Biochemist: The target is an RNA-binding S4 domain-containing protein from Parvularcula, possibly just one domain of it, and the binder is a nanobody.

Target sequence: MSEGEESARLDKWLWAVRIFKTRALAAKIISGKSPRIARNGQTLRTDKPGFKLRIGDQVTVMRGKELFVLEVLDLPGRRVSAPEAQSCYINHAEGEESHARPSTEQPTR

Starting nanobody: DVQLVESGGGVVQPGGSLRLSCVASGYTSSIHVMGWYRQAPGKEREKVAHITSNGRIYYADSAKGRFTISRDESKNTVYLQMNSLRPEDTAAYYCRAISGIRQRSYWGQGTLVTVSS

Modelled complex:
Amino acid sequence: MSEGEESARLDKWLWAVRIFKTRALAAKIISGKSPRIARNGQTLRTDKPGFKLRIGDQVTVMRGKELFVLEVLDLPGRRVSAPEAQSCYINHAEGEESHARPSTEQPTR
Amino acid sequence: DVQLVESGGGVVQPGGSLRLSCVASGYTSSIHVMGWYRQAPGKEREKVAHITSNGRIYYADSAKGRFTISRDESKNTVYLQMNSLRPEDTAAYYCRAISGIRQRSYWGQGTLVTVSS
């Protein structure tokens, strides 16, 4: 616990945790698609790539046709490895709650 | 499945301390994140702190400087040391574990913390 900042730019975060391949693409998607942010029971849309994301926020964003509903768990200051990125969020769009299948298969929708 | 067993809640005076513990069992090798949430009566549940499998730690603003989260990796146990407790810390405290790349979430039953004079 040595963090001086408790927020990160939305575009940087989406790139850092590997949702988008580049920060520029993340910024373009934010500006064009206005992803939804849920915080403290309130929901808003933002078209600002520099929106200050905080731990505990939920980000709803599309990558192509793929929906992400990301609960923010960590705010890395750099682009991290794929395993480390998975520790930085929970993606609620994956079938966590609805109908868990045994070990080998995930529902597709 | 992952099962979570919480302990350490109780009644303390303002300024007091409590140490919460949460022991995970079952398929614990896949746990990536463990943490603590709390819910006061009539309030929404809020995150207090969490720790990732690679040791990264988050504290909510209300917890910074007073609470310390730690983990015993060999036992899949997470602790929350709560110091300088205040009446507004009164809540049910819940342990959460997130396991696997599927990010499945598990919750403990909760342990009550009451801070009153």

Where is the site?

Structural biologist: It centres on the target's L73 and D74 and the stretch from P83 to N91. All structures and outcomes here are computed, with none measured in an assay. Numbering is sequential along each chain, without an antibody scheme.

The binder's V33 in CDR1 and H50 in CDR2 rest on target L73, and H50 also hydrogen-bonds to its backbone. Binder R56 and R96 form salt bridges with target D74 and E71, respectively. In CDR3, I98 lies against target I90, and Q103 hydrogen-bonds to the backbone of target Q86, Y89 and N91. Each trial is compared with the reference, the best design so far.

Biochemist: The first trial changes the binder with Y58H and S105G. Y58 in CDR2 rests on target I55, and S105 in CDR3 grazes target E96. What happens?

Structural biologist: Predicted binding is essentially unchanged, so the reference stays. The pose shifts and G105 has no steady partner, but H58 still meets I55, suggesting either ring can cover it.

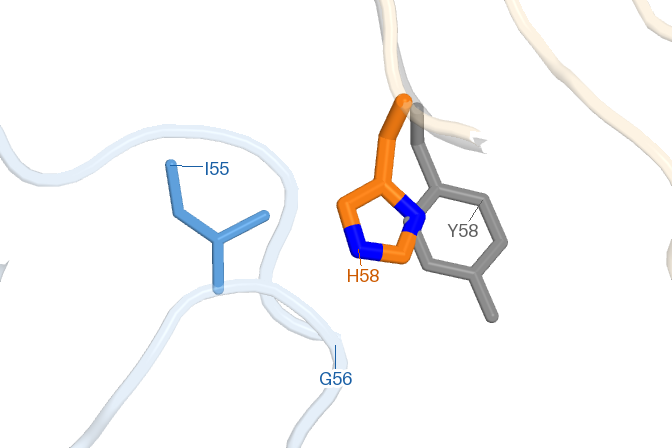
Y58H near target I55 and G56, with the old side chain gray, the new one orange and target residues blue. Here and below, any dashes link polar atoms that lie close in one sampled model; the text goes by what most predictions agree on, which may be fewer bonds.

Biochemist: What about H32R with T52N? H32 in CDR1 brushes target Q86 and S87, and T52 in CDR2 brushes S87.

Structural biologist: They come out about level in the prediction and are not kept. The variant has no reliable pose, so I can't interpret its contacts.

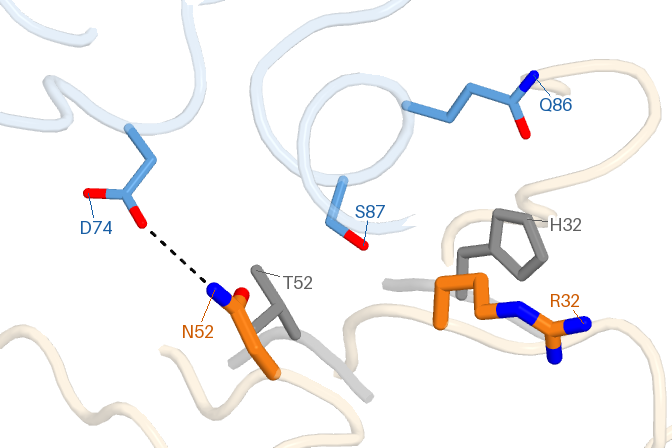
T52N and H32R with target D74, Q86 and S87.

Biochemist: And Y59R, at a CDR2 position with no steady target contact?

Structural biologist: Predicted affinity hardly moves, and the reference stands. R59 forms a salt bridge with target E3 in a shifted pose, but an exposed pairing near the chain's end may be worth little.

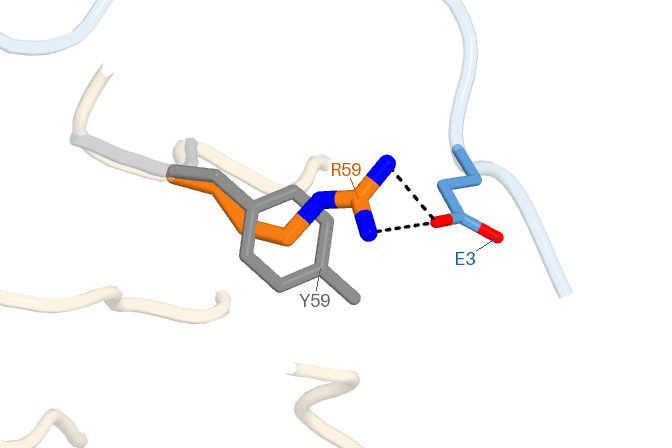
Y59R with target E3.

Biochemist: N54 in CDR2 only skims target E84. What does N54Y do?

Structural biologist: Predicted binding is improved, and this becomes the reference. Y54 lies against E84, the pose adjusts, and binder Q103 gains a hydrogen bond to target Q86. The broad ring probably covers helix surface that asparagine hardly reaches.

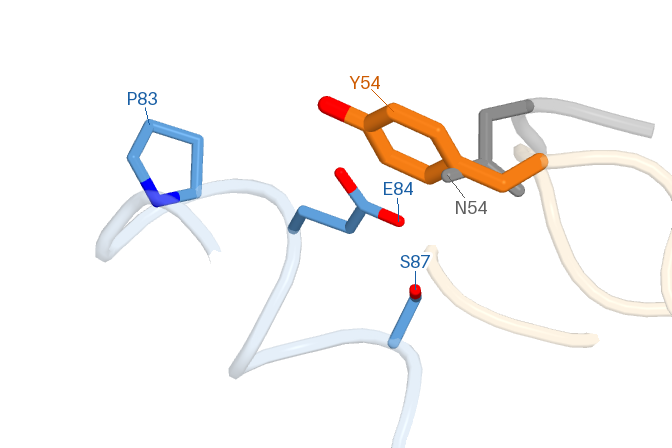
N54Y with target P83, E84 and S87.

Biochemist: Now H32R with I101V. H32 here presses on target Q86 and S87, and the backbone of I101 in CDR3 hydrogen-bonds to Q86.

Structural biologist: The pair comes out behind in the prediction. In the shifted pose, R32 keeps only S87, V101 has no steady contact, and binder Q103 loses its new bond. Loosening around Q86 may be the cost, though neither change is isolated.

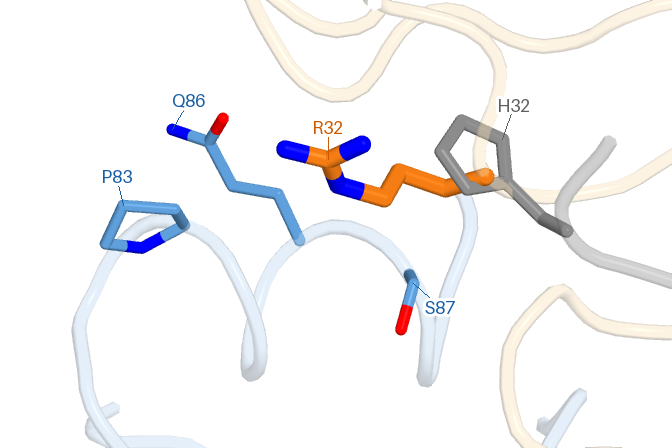
H32R with target P83, Q86 and S87.

Biochemist: Suppose H32R, at that same Q86 and S87 contact, comes with Y54R, replacing the ring on target E84?

Structural biologist: Predicted affinity decreases. The binder shifts, R32 again keeps only S87, and R54 forms salt bridges with target D74 and E84. Those apparently don't compensate for whatever the two changes give up.

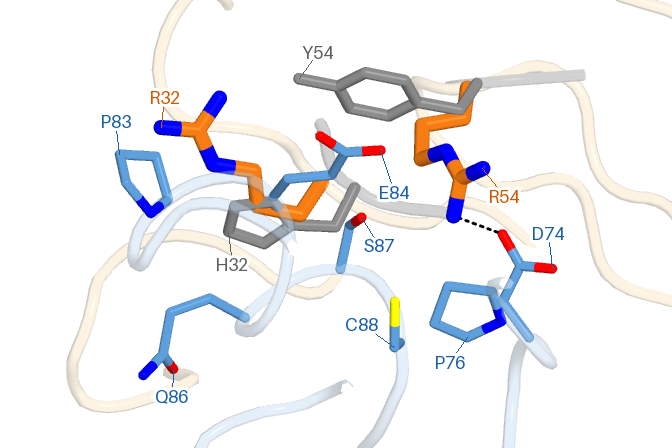
Y54R and H32R with target D74, E84, Q86 and S87.

Biochemist: Binder R56 lies against target D74 and pairs with its charge. How does R56H fare?

Structural biologist: Predicted binding is reduced. H56 still touches D74 in an altered pose, but the salt bridge is gone. A shorter, mostly neutral histidine is probably a poor substitute beside this acid.

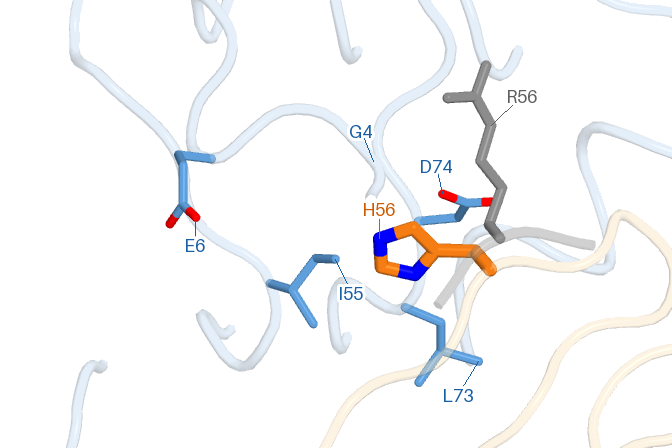
R56H with target I55, L73 and D74.

Biochemist: And R56F, at the same salt bridge to target D74?

Structural biologist: Predicted affinity decreases sharply, and no dependable pose emerges. Phenylalanine offers D74 neither a charge nor a hydrogen bond, which may explain it.

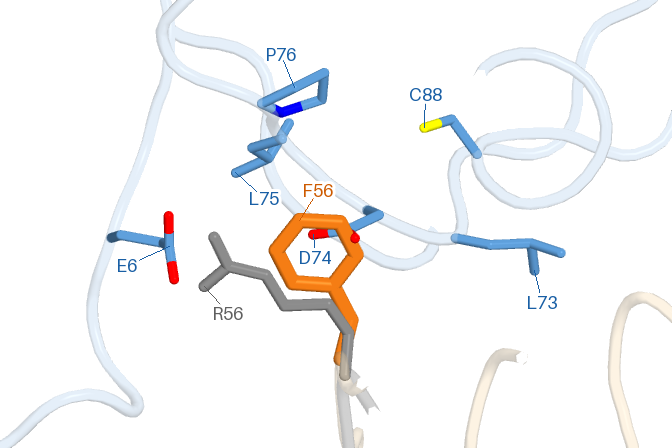
R56F on the earlier design's pose, with target L73, D74 and L75.

Biochemist: Next are S53D and Y58P in CDR2. S53 grazes target S87, and Y58 covers target I55.

Structural biologist: They come out far behind in the prediction, without a trustworthy pose. Proline could distort the binder's backbone, or aspartate could be repelled by this acidic site. The trial can't separate the two.

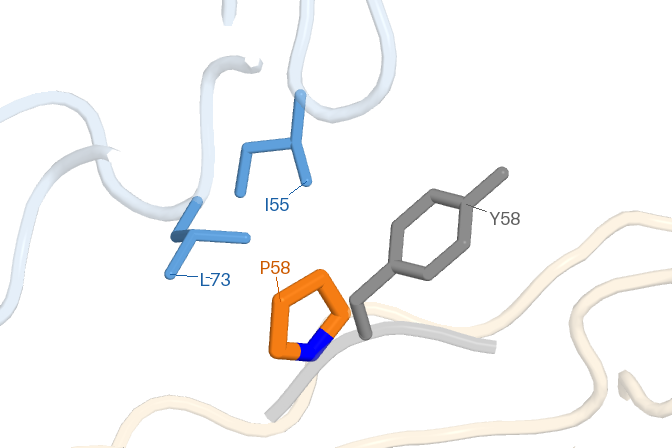
Y58P on the earlier design's pose, with target I55 and L73.

Biochemist: What of Q103I? Q103 touches target Q86 and Y89, hydrogen-bonding to Q86 and to the backbone of Q86, Y89 and N91.

Structural biologist: Predicted binding is reduced. I103 settles on target I90 as the pose moves, and binder H32 loses Q86. Isoleucine has no amide to bond with the target's backbone, and its nonpolar contact seems insufficient compensation.

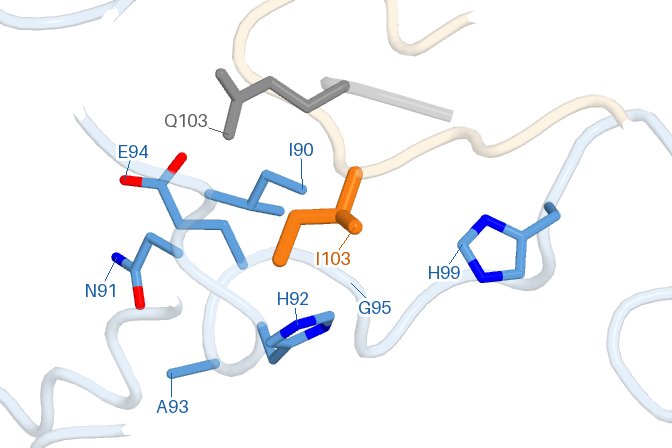
Q103I with target I90, N91 and H92.

Biochemist: Then V33A with S105Y. V33 sits on target L73, while S105 has no steady partner.

Structural biologist: Predicted binding is about unchanged, and neither is kept. The pose shifts and A33 hardly reaches L73. However, Y105 meets target I90 and G95 and bonds to the N91 backbone, while binder R56 gains target I55. Gains and losses may cancel.

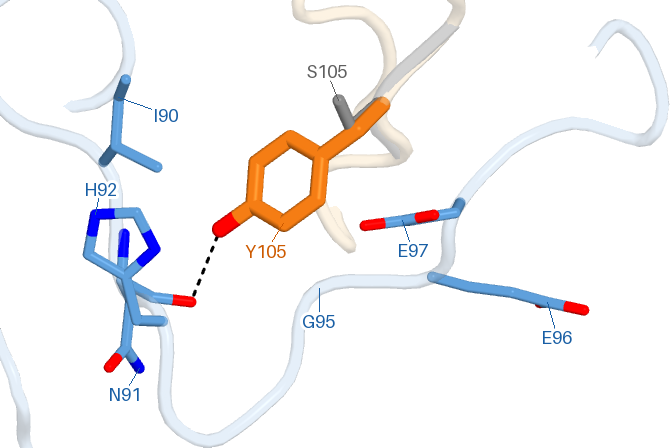
S105Y with target I90, N91 and G95.

Biochemist: How about T52W and Y54K? T52 brushes target D74 and S87, and Y54 rests on target E84.

Structural biologist: There is a large decrease in predicted affinity, and the pose is uncertain. Tryptophan may crowd the interface, and lysine gives up the ring, but either could be responsible.

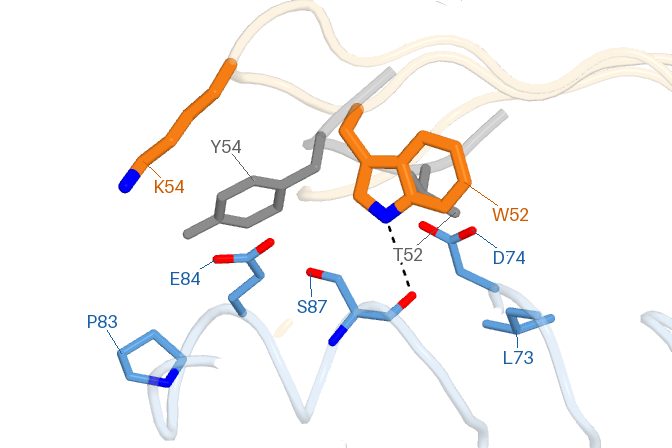
T52W and Y54K with target L73, D74, E84 and S87.

Biochemist: And T52V with Y54R, starting from those same contacts?

Structural biologist: This variant comes out behind in the prediction. With the binder repositioned, V52 meets target L73, R54 pairs with target D74, and binder Q103 loses a bond to target Q86. Each trial putting a positive charge at 54 has fallen behind, hinting that tyrosine suits it better, though each includes a second change.

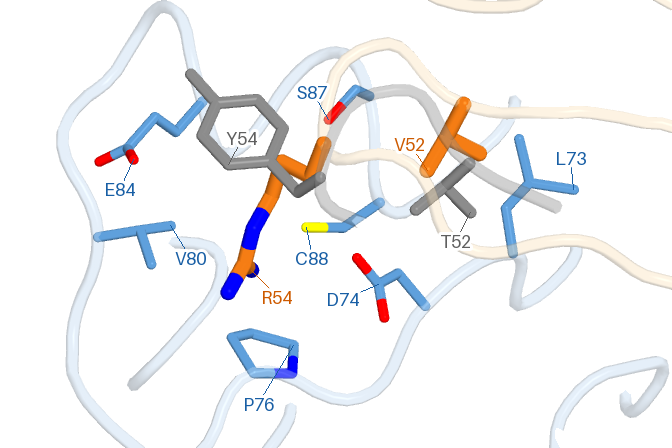
Y54R and T52V with target L73, D74, E84 and S87.

Biochemist: Now H32R with S105E. H32 touches target Q86 and S87, and S105 still has no steady contact.

Structural biologist: Predicted binding is greatly improved, making this the reference. R32 rests on S87, and the pose shifts so that binder V33, I98 and Q103 gain target S87, L73 and E94, respectively. Yet Q103 loses its bonds to Q86 and Y89, and E105 sits near the like-charged target E71. The new packing may help, but the contacts don't explain so large a gain, and neither change earns sole credit.

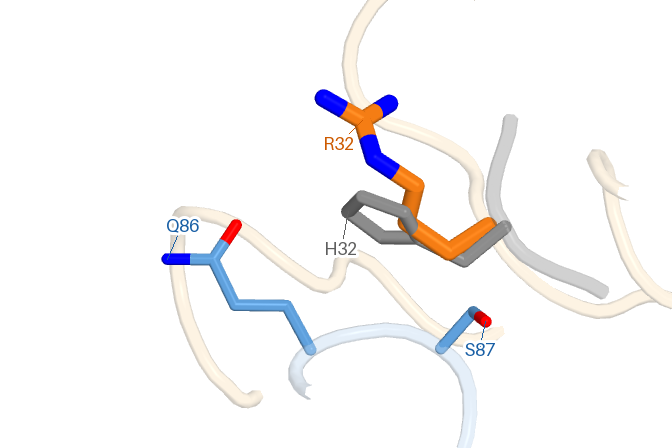
H32R with target Q86 and S87.

Biochemist: What follows from R56S and I98V? R56 holds its salt bridge to target D74, and I98 spans target L73 and I90.

Structural biologist: Predicted affinity decreases steeply. S56 makes only a hydrogen bond to D74, V98 keeps just I90, and binder R32 and V33 lose target S87 as the pose moves. That fits a need for charge at 56, although the shorter V98 may contribute.

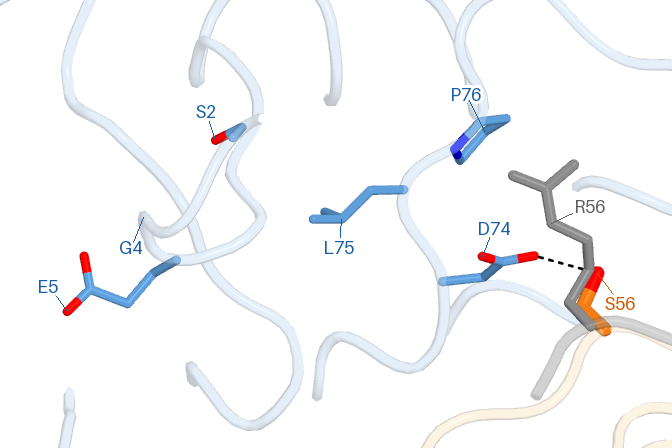
R56S with target D74, L75 and P76.

Biochemist: Take Y58A with R96P. Y58 now touches target G4, I55 and D74, bonding to D74 and the L75 backbone. R96 in CDR3 pairs with target E71.

Structural biologist: They come out behind in the prediction. A58 scarcely reaches I55, and P96 has no steady partner. In the shifted pose, binder R56 gains target E6 and I55 and binder R32 gains Q86, but the packing on S87 and between I98 and L73 goes. Losing the ring, the salt bridge or both probably matters.

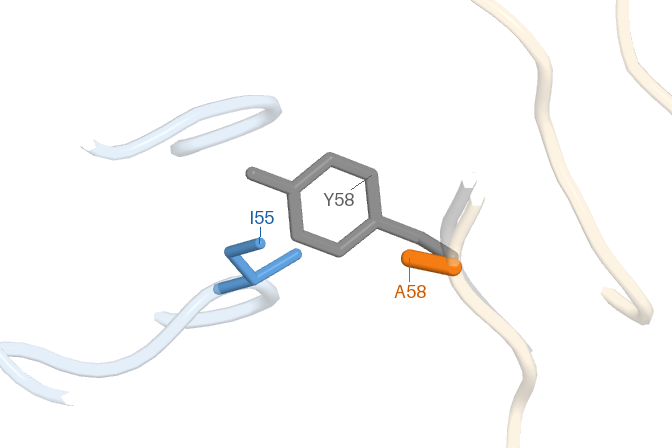
Y58A with target I55.

Biochemist: And Y58H with I101V? Y58 has those same contacts, and I101 only grazes target Q86.

Structural biologist: Predicted affinity increases, and both changes enter the reference. H58 keeps I55 and the hydrogen bond to D74, V101 still grazes Q86, and binder R32 gains Q86. That small difference doesn't clearly explain the result. Both changes appeared earlier without a benefit, so context seems important.

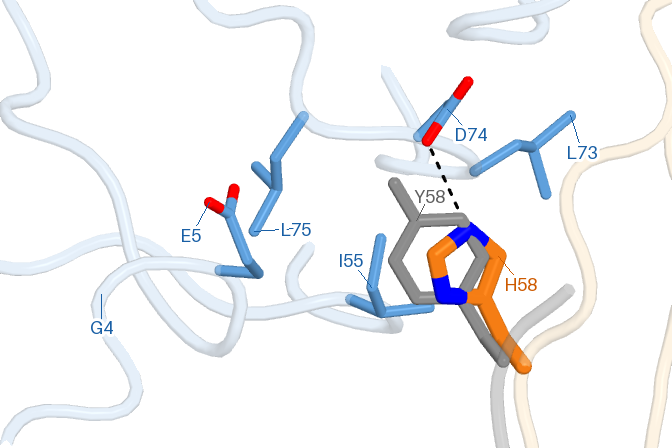
Y58H with target I55, D74 and L75.

Biochemist: Next come I98T and G100Q in CDR3. I98 touches target L73 and I90, and G100 skims target Q86.

Structural biologist: Predicted binding is reduced. T98 keeps only I90, while Q100 lies against Q86 and bonds to its backbone. The pose shifts, bringing binder R104 onto I90 and E105 away from target E71, but binder Q103 loses its bond to the target's N91 backbone, which may be costly.

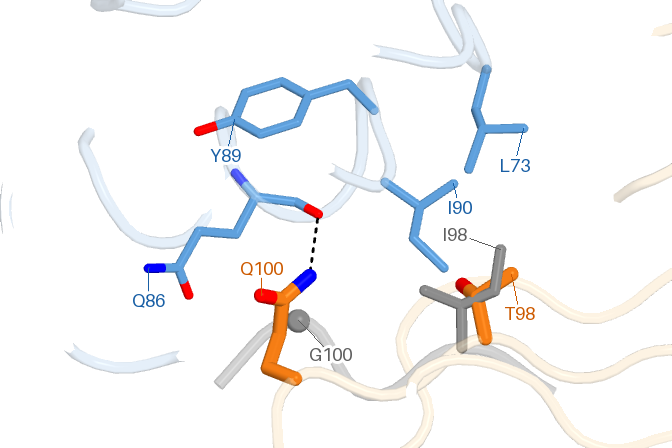
I98T and G100Q with target L73, Q86, Y89 and I90.

Biochemist: What about I98T alone, from the same L73 and I90 contacts?

Structural biologist: Predicted binding is virtually unchanged, so I98 stays. T98 again keeps only I90, and binder Q103 gains a contact with target N91. This points to G100Q as the likely problem in the pair, perhaps because the loop needs glycine's flexibility.

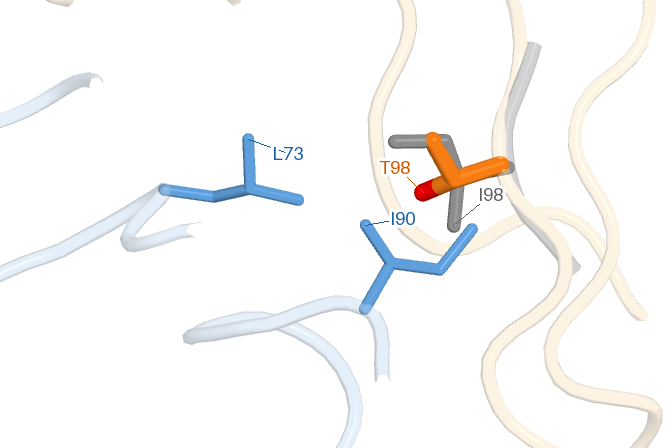
I98T with target L73 and I90.

Biochemist: Which design is best overall?

Structural biologist: The one carrying H32R, N54Y, Y58H, I101V and S105E. It comes out far ahead of the start in the prediction, with a confidently modelled interface.

Final sequence: DVQLVESGGGVVQPGGSLRLSCVASGYTSSIRVMGWYRQAPGKEREKVAHITSYGRIHYADSAKGRFTISRDESKNTVYLQMNSLRPEDTAAYYCRAISGVRQREYWGQGTLVTVSS

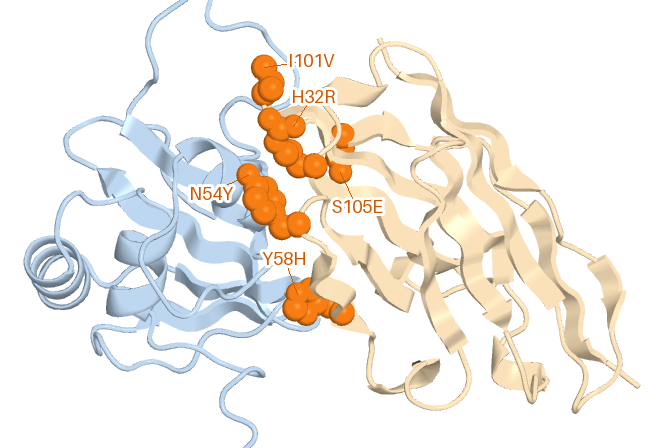
The whole final complex, with the target pale blue, the binder pale orange and side chains that differ from the start as orange spheres.

Biochemist: So what does this target want from a binder?

Structural biologist: The predictions favor arginine at binder 56 against target D74, tyrosine at 54 over target P83 and E84, and glutamine at 103 bonding to the target's N91 backbone. Single changes support all three. They also favor a polar ring at 58 that covers target I55 and bonds to D74.

Around these, binder V33 and H50 cover target L73, R32 lies on target Q86 and S87, and R96 pairs with target E71, though their separate contributions are unknown. Isoleucine or threonine serves at 98 against target I90. E105 and V101 belong to favored combinations without a clear role of their own.

The predictions argue against removing the charge at 56 or the amide at 103. With less certainty, they disfavor positive charge at 54, glutamine at 100, and the pairs containing tryptophan at 52 or proline at 58 or 96. Although the site is acidic, adding salt bridges does not by itself improve predicted binding.